# A nanobody against a Halorussus DUF7344 domain

The starting design was a 117-residue nanobody that lay across a mostly helical face of its target, a DUF7344 domain-containing protein from Halorussus. Nothing was measured at the bench: all structures and outcomes here came from computational prediction.

Target: MSDDDFPEDKGELRGVVENDSSIVDRSPSVTADLNTVFSLLSNEHCRYLLYYLVTKEGEVAEIDDAVKGVSKYKAAGEETDKQVNREKVRIELHHSLLPKLRDAEVIDYDQRHGTIRFTGDSALVEWVDHAQHEEVE

Starting nanobody: QVQLQESGGGLVQAGGSLRLSCAASGSTFDGSLYGWYRQAPGKQRELVAVILSGPTEYADSVKGRFTISRDNAKNTVYLQMDSLRPEDTAVYYCNALRLSVSSEHYWGQGTQVTVSS

Folding the sequences together gives this model.
Amino acid sequence: MSDDDFPEDKGELRGVVENDSSIVDRSPSVTADLNTVFSLLSNEHCRYLLYYLVTKEGEVAEIDDAVKGVSKYKAAGEETDKQVNREKVRIELHHSLLPKLRDAEVIDYDQRHGTIRFTGDSALVEWVDHAQHEEVE
Amino acid sequence: QVQLQESGGGLVQAGGSLRLSCAASGSTFDGSLYGWYRQAPGKQRELVAVILSGPTEYADSVKGRFTISRDNAKNTVYLQMDSLRPEDTAVYYCNALRLSVSSEHYWGQGTQVTVSS
């Protein structure tokens, strides 16, 4: 279930989960399902953005800082002396990565203020942490 | 480069069990996201389970009946299929995605599972 039509979503209509034993997240984020996990983790640059965003622990990130974070992971993954082009990273972030994560409902993206907040659930965080350990650590 | 070989398919009665195996060889077993897919005749291939180093996830249609697991000492990924139903009849494919290199998928040749009523 996608809910990306609210660029400045305040989330006031979200309810509290009613059952402990069968908790259903009423948030539009369903980021732990099979297809979402696979889609996001299959994309190298999506993984880099997720690695960065998870370090923010739910705090708002500036897009400029996300560009730096993704660029750092790209530089660590390169086998050559190639220079990471931050402007190309910024373009990819705006035209591909942020829309993909927003469509998957794993971020709140405030285009007007240039800010991002990770909204994935703890299950997605676990997947991202394991992927980071395997790929980077 | 990962090379994958599935085994363990066959004919089984509804309510029965099978265990599929996916033996991985080549570059490395570690650092890969493994998945089991299935494709019934005339249908699109669908993902049924994935595993990384620890976390697993399943399609709703198989939760509680299928268990994906891995044995790092044997470089093998398993799919334990219990309480099988005729609608589980399909060719089952193992897939590997290596996280530390390109996003290329590696596929096995598939193993047939047929569940009779």
């Amino acid at each position: 279930m996608s809910d990306d039509d609210f660029p400045e979503d305040k989330g006031e209509l979200r309810g509290v989960v009613e059952n402990d034993s069968s908790i259903v997240d009423r948030s539009p984020s369903v980021t732990a399902d099979l297809n979402t996990v696979f889609s996001l983790l299959s994309n190298e640059h999506c993984r880099y953005l997720l690695y960065y965003l998870v370090t923010k622990e739910g705090e708002v990130a500036e897009i400029d800082d996300a560009v730096k974070g993704v660029s750092k992971y790209k530089a660590a993954g390169e086998e050559t002396d190639k220079q990471v082009n931050r402007e190309k990273v910024r373009i990819e972030l705006h035209h591909s990565l942020l829309p993909k994560l927003r469509d998957a409902e794993v971020i709140d993206y405030d285009q007007r203020h240039g800010t991002i907040r990770f909204t994935g659930d703890s299950a997605l965080v676990e997947w991202v942490d394991h992927a980071q350990h395997e790929e980077v650590e | 480069q990962v090379q994958l070989q599935e085994s363990g398919g066959g004919l089984v009665q509804a309510g029965g069990s099978l265990r599929l195996s996916c033996a991985a060889s080549g570059s490395t077993f570690d650092g890969s996201l493994y998945g089991w897919y299935r494709q019934a005749p005339g249908k699109q291939r669908e993902l049924v389970a994935v595993i990384l180093s620890g976390p697993t996830e399943y399609a709703d249609s198989v939760k509680g009946r299928f268990t994906i697991s891995r044995d790092n000492a044997k470089n093998t990924v398993y799919l334990q299929m219990d309480s099988l139903r005729p609608e589980d009849t399909a060719v089952y494919y193992c897939n590997a995605l290596r996280l530390s290199v390109s996003s290329e998928h590696y596929w096995g040749q598939g193993t047939q599972v047929t569940v009779s009523s």

Numbering runs sequentially along each chain, without an antibody scheme. The nanobody's L33, L47 and V50 covered a hydrophobic patch formed by target L34, F38 and W127, with E57 at its edge. In CDR2, L52 and P55 leaned on the target helix carrying W127 and H130, while CDR3 reached target S42 and R47. Each design was compared with the parent sequence, meaning the best one up to that point.

## The rim of the hydrophobic patch

E57M ranked better and became the parent sequence. The glutamate had touched only target L34, whereas methionine also reached V37 and W127, and binder S53 and S103 gained hydrogen bonds to target E134 and the E44 backbone. A flexible, nonpolar side chain probably suited this greasy rim better than a carboxylate.

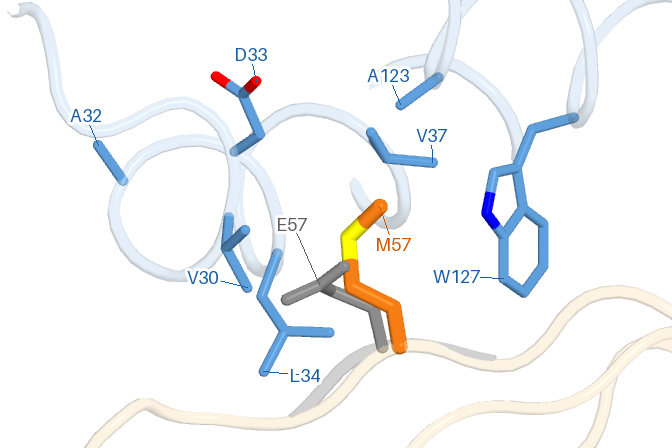
E57M near target L34, V37 and W127, with the old side chain gray, the new one orange and target residues blue. Here and below, any dashes link polar atoms that lie close in one sampled model; the text goes by what most predictions agree on, which may be fewer bonds.

M57T/S102G was predicted to bind better still and was carried forward. Threonine kept target L34 and W127 but gave up V37. In CDR3, G102 made a backbone hydrogen bond to target E44 as S103 lost its own, and framework Y37 met target F38. Glycine may have let the loop settle, although the two mutations were not tested separately.

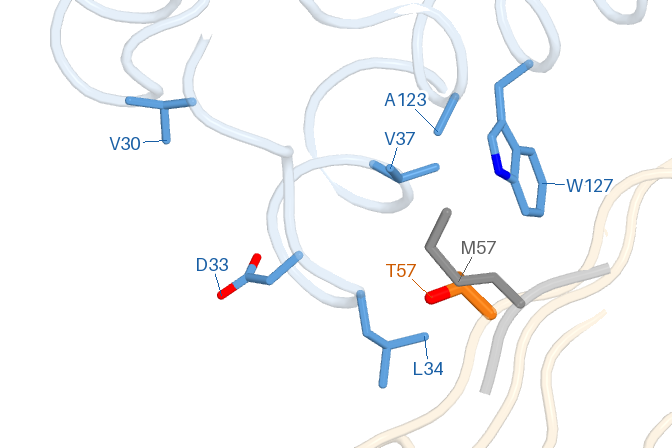
M57T beside target L34, V37 and W127.

## CDR1, CDR2 and the W127 helix

D30S was predicted to be neutral and was not kept. The pose shifted, but both side chains only grazed target E134, suggesting that this position contributed little.

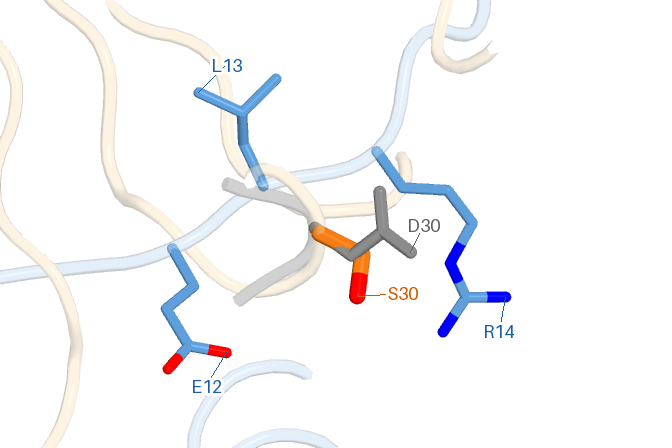
D30S with target E12, L13 and R14, the old binder superposed on the new pose.

P55W/T56M ranked far worse. Tryptophan added target E126 to the proline's contacts with W127 and H130, and position 56 stayed on the fringe. The contacts did not explain the drop, though a large, rigid ring may have been awkward against the helix.

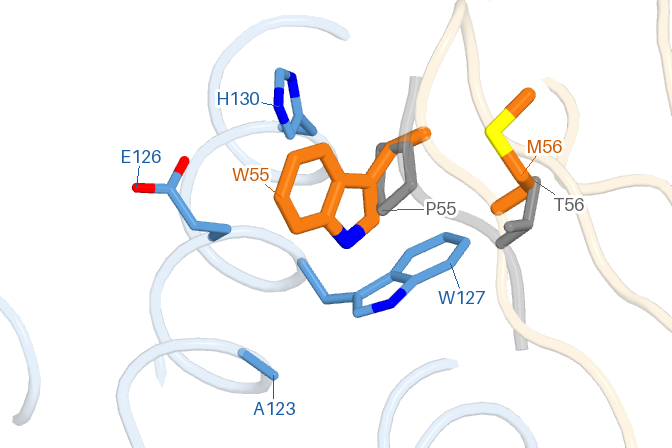
P55W/T56M near target E126, W127 and H130.

L52F was computed to be strongly unfavorable. Phenylalanine retained the leucine's partners, target W127, H130 and A131, and added E134. Because this was a single mutation, the likely reading is that the site fitted leucine's shape and accommodated an aromatic ring poorly.

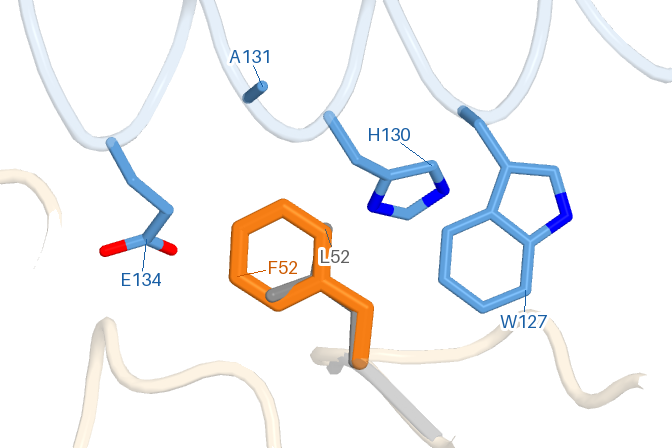
L52F among target W127, H130, A131 and E134, the old binder superposed on the new pose.

D30H/A59W was predicted to bind much worse. Histidine remained as peripheral as the aspartate, while tryptophan pressed against target L34, which alanine had only brushed. Binder Y37 lost target F38, so the added bulk may have disturbed the neighboring framework contact.

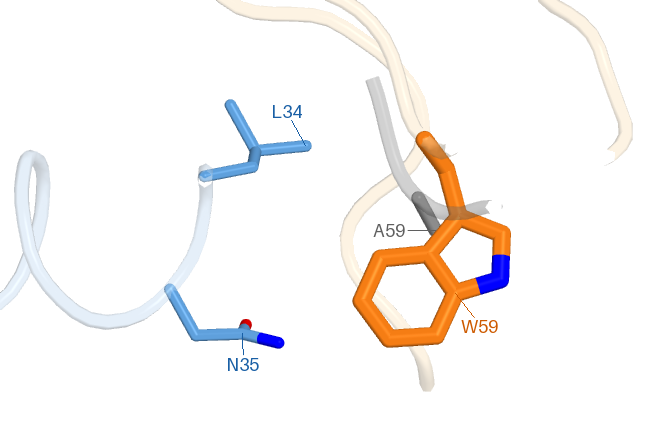
A59W next to target L34 and N35.

## The F38 patch and the CDR3 loop

P55L/T57M/L97I/H105Q ranked better and became the parent sequence. L55 added target E126 to W127 and H130, and the restored M57 spanned target D33, L34, V37 and W127. I97 kept target S42 and picked up F38, which position 105 let go, and S103 gained a hydrogen bond to target R47. Broader aliphatic coverage plausibly helped, but no single mutation could be credited.

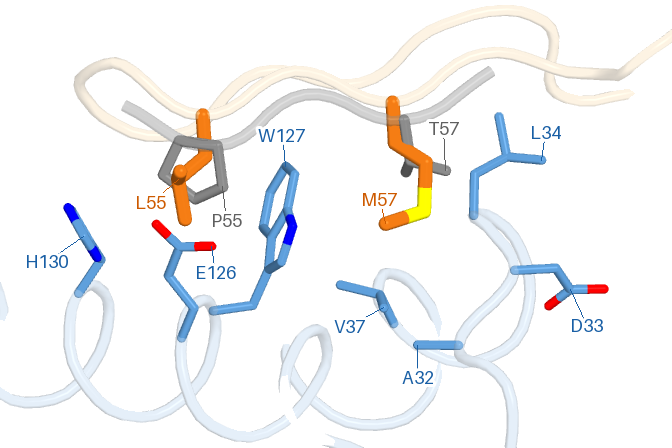
T57M and P55L along target D33, L34, V37, E126, W127 and H130.

G102F left the ranking essentially unchanged, and the parent sequence stayed. The backbone hydrogen bond to target E44 disappeared, and the ring only skimmed target E78. That bond was apparently dispensable in this setting.

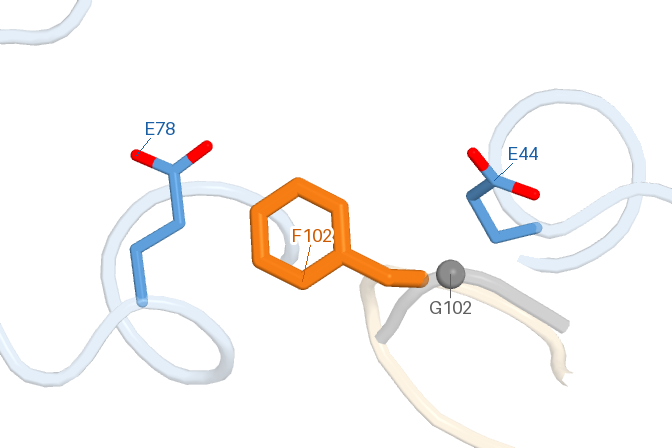
G102F near target E44 and E78.

G31R/G35R was predicted to be strongly deleterious. Both glycines had been at the margin of contact; R31 now lay against target E134 and R35 against F38, while binder Y37 lost F38. Arginine beside glutamate looks attractive, but a long, charged side chain on the hydrophobic patch may have cost more.

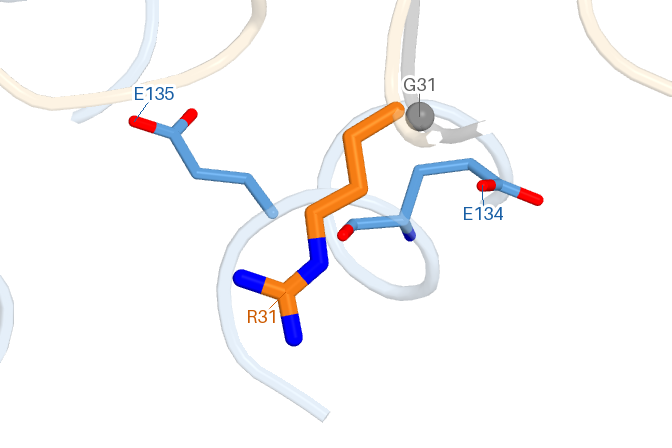
G31R by target E134 and E135, the old binder superposed on the new pose.

Y34V/I97V/R98P/S100R ranked about level with the parent sequence and was set aside. Positions 34 and 98 had little contact before or after. The shorter V97 lost target F38, and R100 traded a backbone hydrogen bond to target R47 for a glancing approach to E135. Binder L33 gained target S42, while binder D30 came near the like-charged E134. The contacts did not show why these losses cost so little.

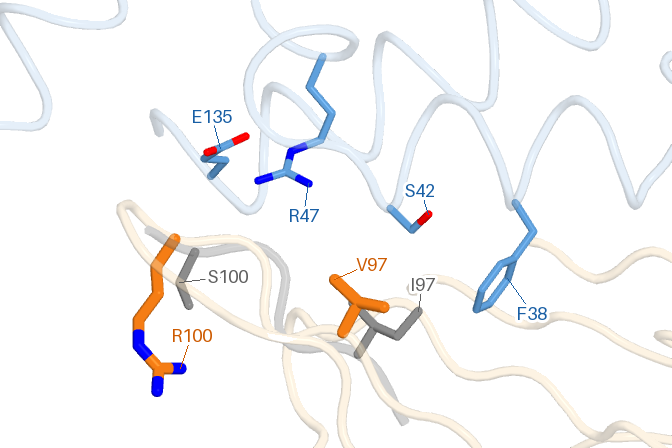
I97V and S100R with target F38, S42, R47 and E135.

G54T/R98P/L99P/V101Q was computed to be unfavorable. T54 scarcely reached target H130, and P98 and Q101 made no lasting contact. P99 kept target E135 but lost the leucine's hold on R47 and A131. Hydrogen bonds from binder S53 to target E134, G102 to E44 and S103 to R47 vanished, with a new one from G102 to R47 in exchange. Consecutive prolines may have bent CDR3 out of register.

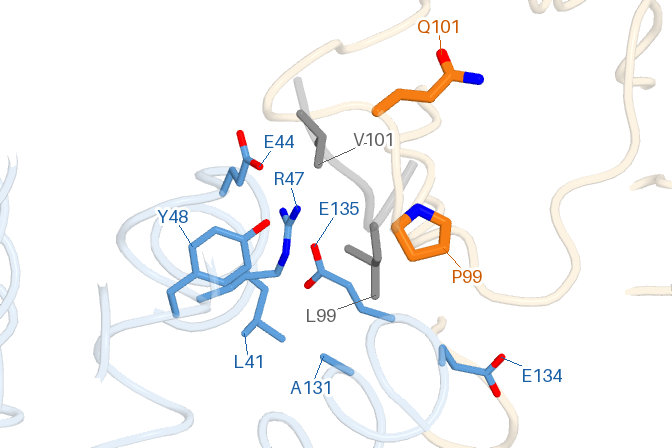
L99P and V101Q near target E44, R47, A131 and E135.

G102R was predicted to be neutral and was not adopted. The backbone bond to target E44 went, and arginine formed no stable contact despite that nearby acid, although binder V101 settled against target E78. Position 102 again appeared permissive.

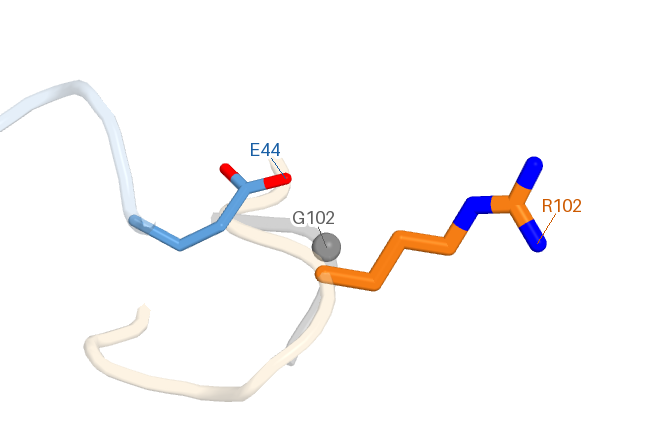
G102R near target E44.

## The CDR2 face

L33T/L55V/Y58K/V101Y ranked far worse, and the nanobody could not be placed reliably. In the parent sequence, L33 had covered target F38 and L41, and L55 had lain along E126, W127 and H130; Y58 and V101 were peripheral. Shortening both leucines may have weakened the hydrophobic core, but there were no trustworthy new contacts to examine.

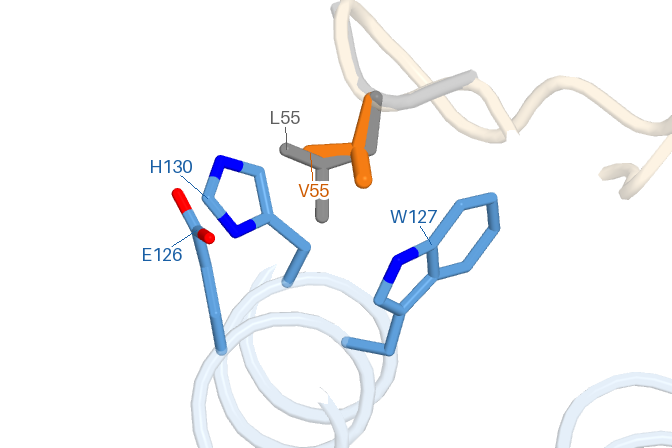
L55V with target E126, W127 and H130, the variant superposed on the earlier design's pose.

L52H/M57F was predicted to be severely deleterious, again with no dependable binding mode. L52 and M57 had both touched target W127, and both were replaced by rings. This agreed with the poor showing of L52F, so phenylalanine at 57 could not be judged independently.

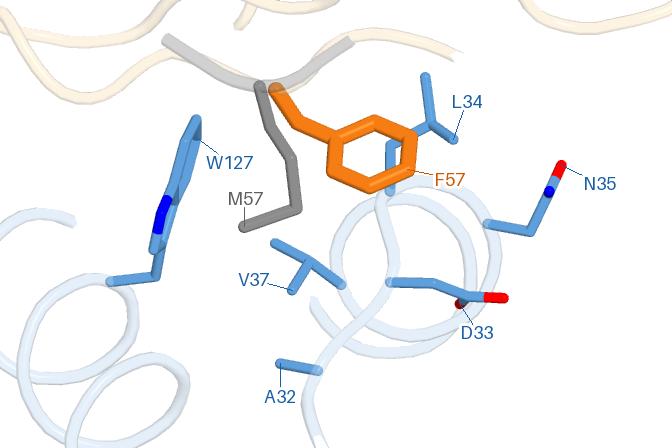
M57F near target L34, V37 and W127, the variant superposed on the earlier design's pose.

## CDR3 around R47

A59Y/L99F/G102W/S103N ranked about the same as the parent sequence, which was retained. Y59 loosened the contact with target L34, and W102 lost the backbone bond to target E44. F99 preserved target R47, A131 and E135 and added E134, while N103 hydrogen-bonded to target R47 and the S42 backbone. A ring seemed acceptable at 99, at least in this combination.

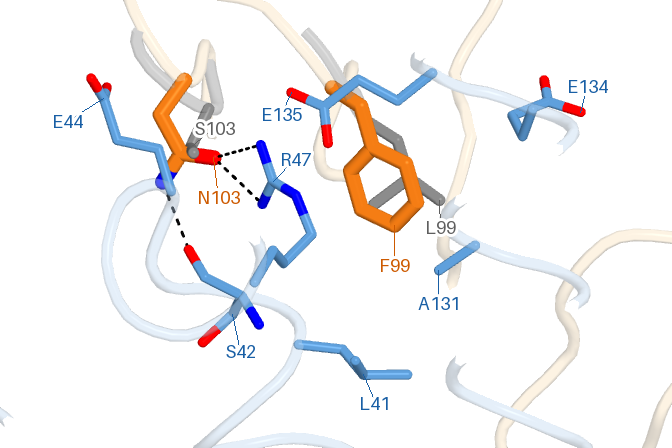
L99F and S103N among target S42, E44, R47, A131, E134 and E135.

G35S/L99N was predicted to bind far worse. Serine moved into contact with target F38. Asparagine made a hydrogen bond to the target A131 backbone but surrendered the leucine's packing against R47, A131 and E135. Either the lost nonpolar surface or a polar group crowding F38 could have been responsible.

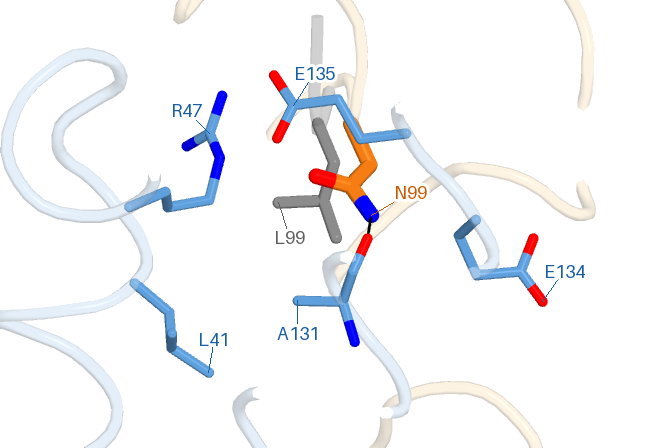
L99N near target R47, A131 and E135.

T56V/S103Q was computed to be neutral and was not kept. Position 56 still only brushed target W127. Glutamine, like serine, hydrogen-bonded to target E44 and R47, and it added the S42 backbone without evident benefit.

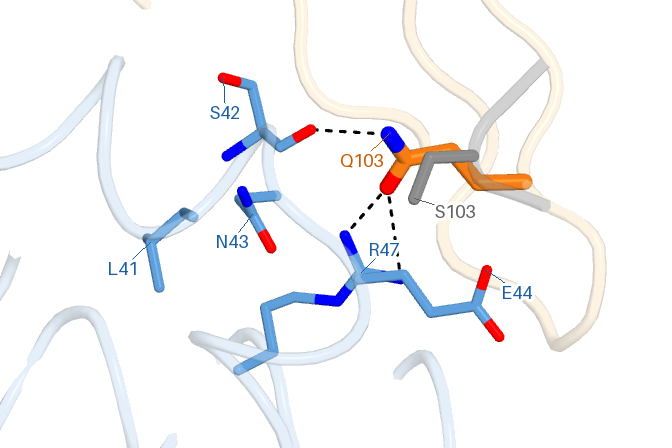
S103Q beside target S42, E44 and R47.

## What the target asks of a binder

The best design overall carried P55L/E57M/L97I/S102G/H105Q relative to the start. It ranked far better than the starting nanobody, with a confidently predicted interface.

Final nanobody: QVQLQESGGGLVQAGGSLRLSCAASGSTFDGSLYGWYRQAPGKQRELVAVILSGLTMYADSVKGRFTISRDNAKNTVYLQMDSLRPEDTAVYYCNAIRLSVGSEQYWGQGTQVTVSS

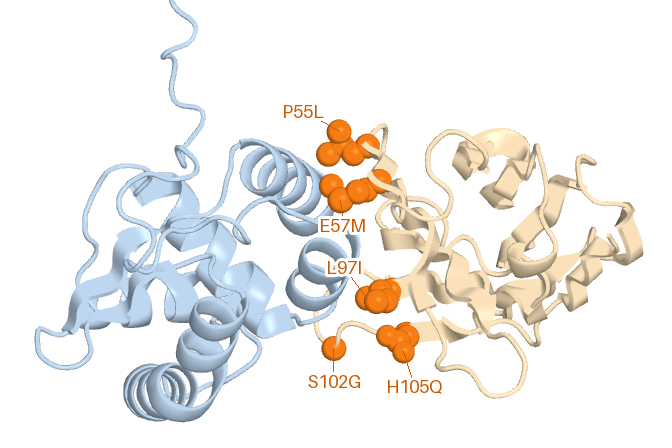
The final complex, with the target pale blue, the binder pale orange and side chains that differ from the start as orange spheres.

The predictions favored a continuous, largely aliphatic surface over target L34, F38 and W127, supplied by binder L33, Y37, L47, V50, M57 and I97, with L52 and L55 along the W127 helix. Leucine at 52 was preferred to phenylalanine, and methionine at 57 to glutamate, although threonine also served there. The support for L55 and I97 came only from combined mutations.

At the polar edge, the predictions favored a sizable hydrophobic residue at 99, between target R47 and A131. Serine, asparagine or glutamine at 103 could each hydrogen-bond to R47, and binder S53 bonded to target E134. Position 102 accepted very different side chains.

Designs with rings at 52, tryptophan at 55 or 59, anything larger than glycine at 35, or proline or asparagine at 99 all ranked worse, though most carried other mutations too. Extra contacts alone did not bring better predicted binding, and arginines placed near the target's glutamates gave no net gain.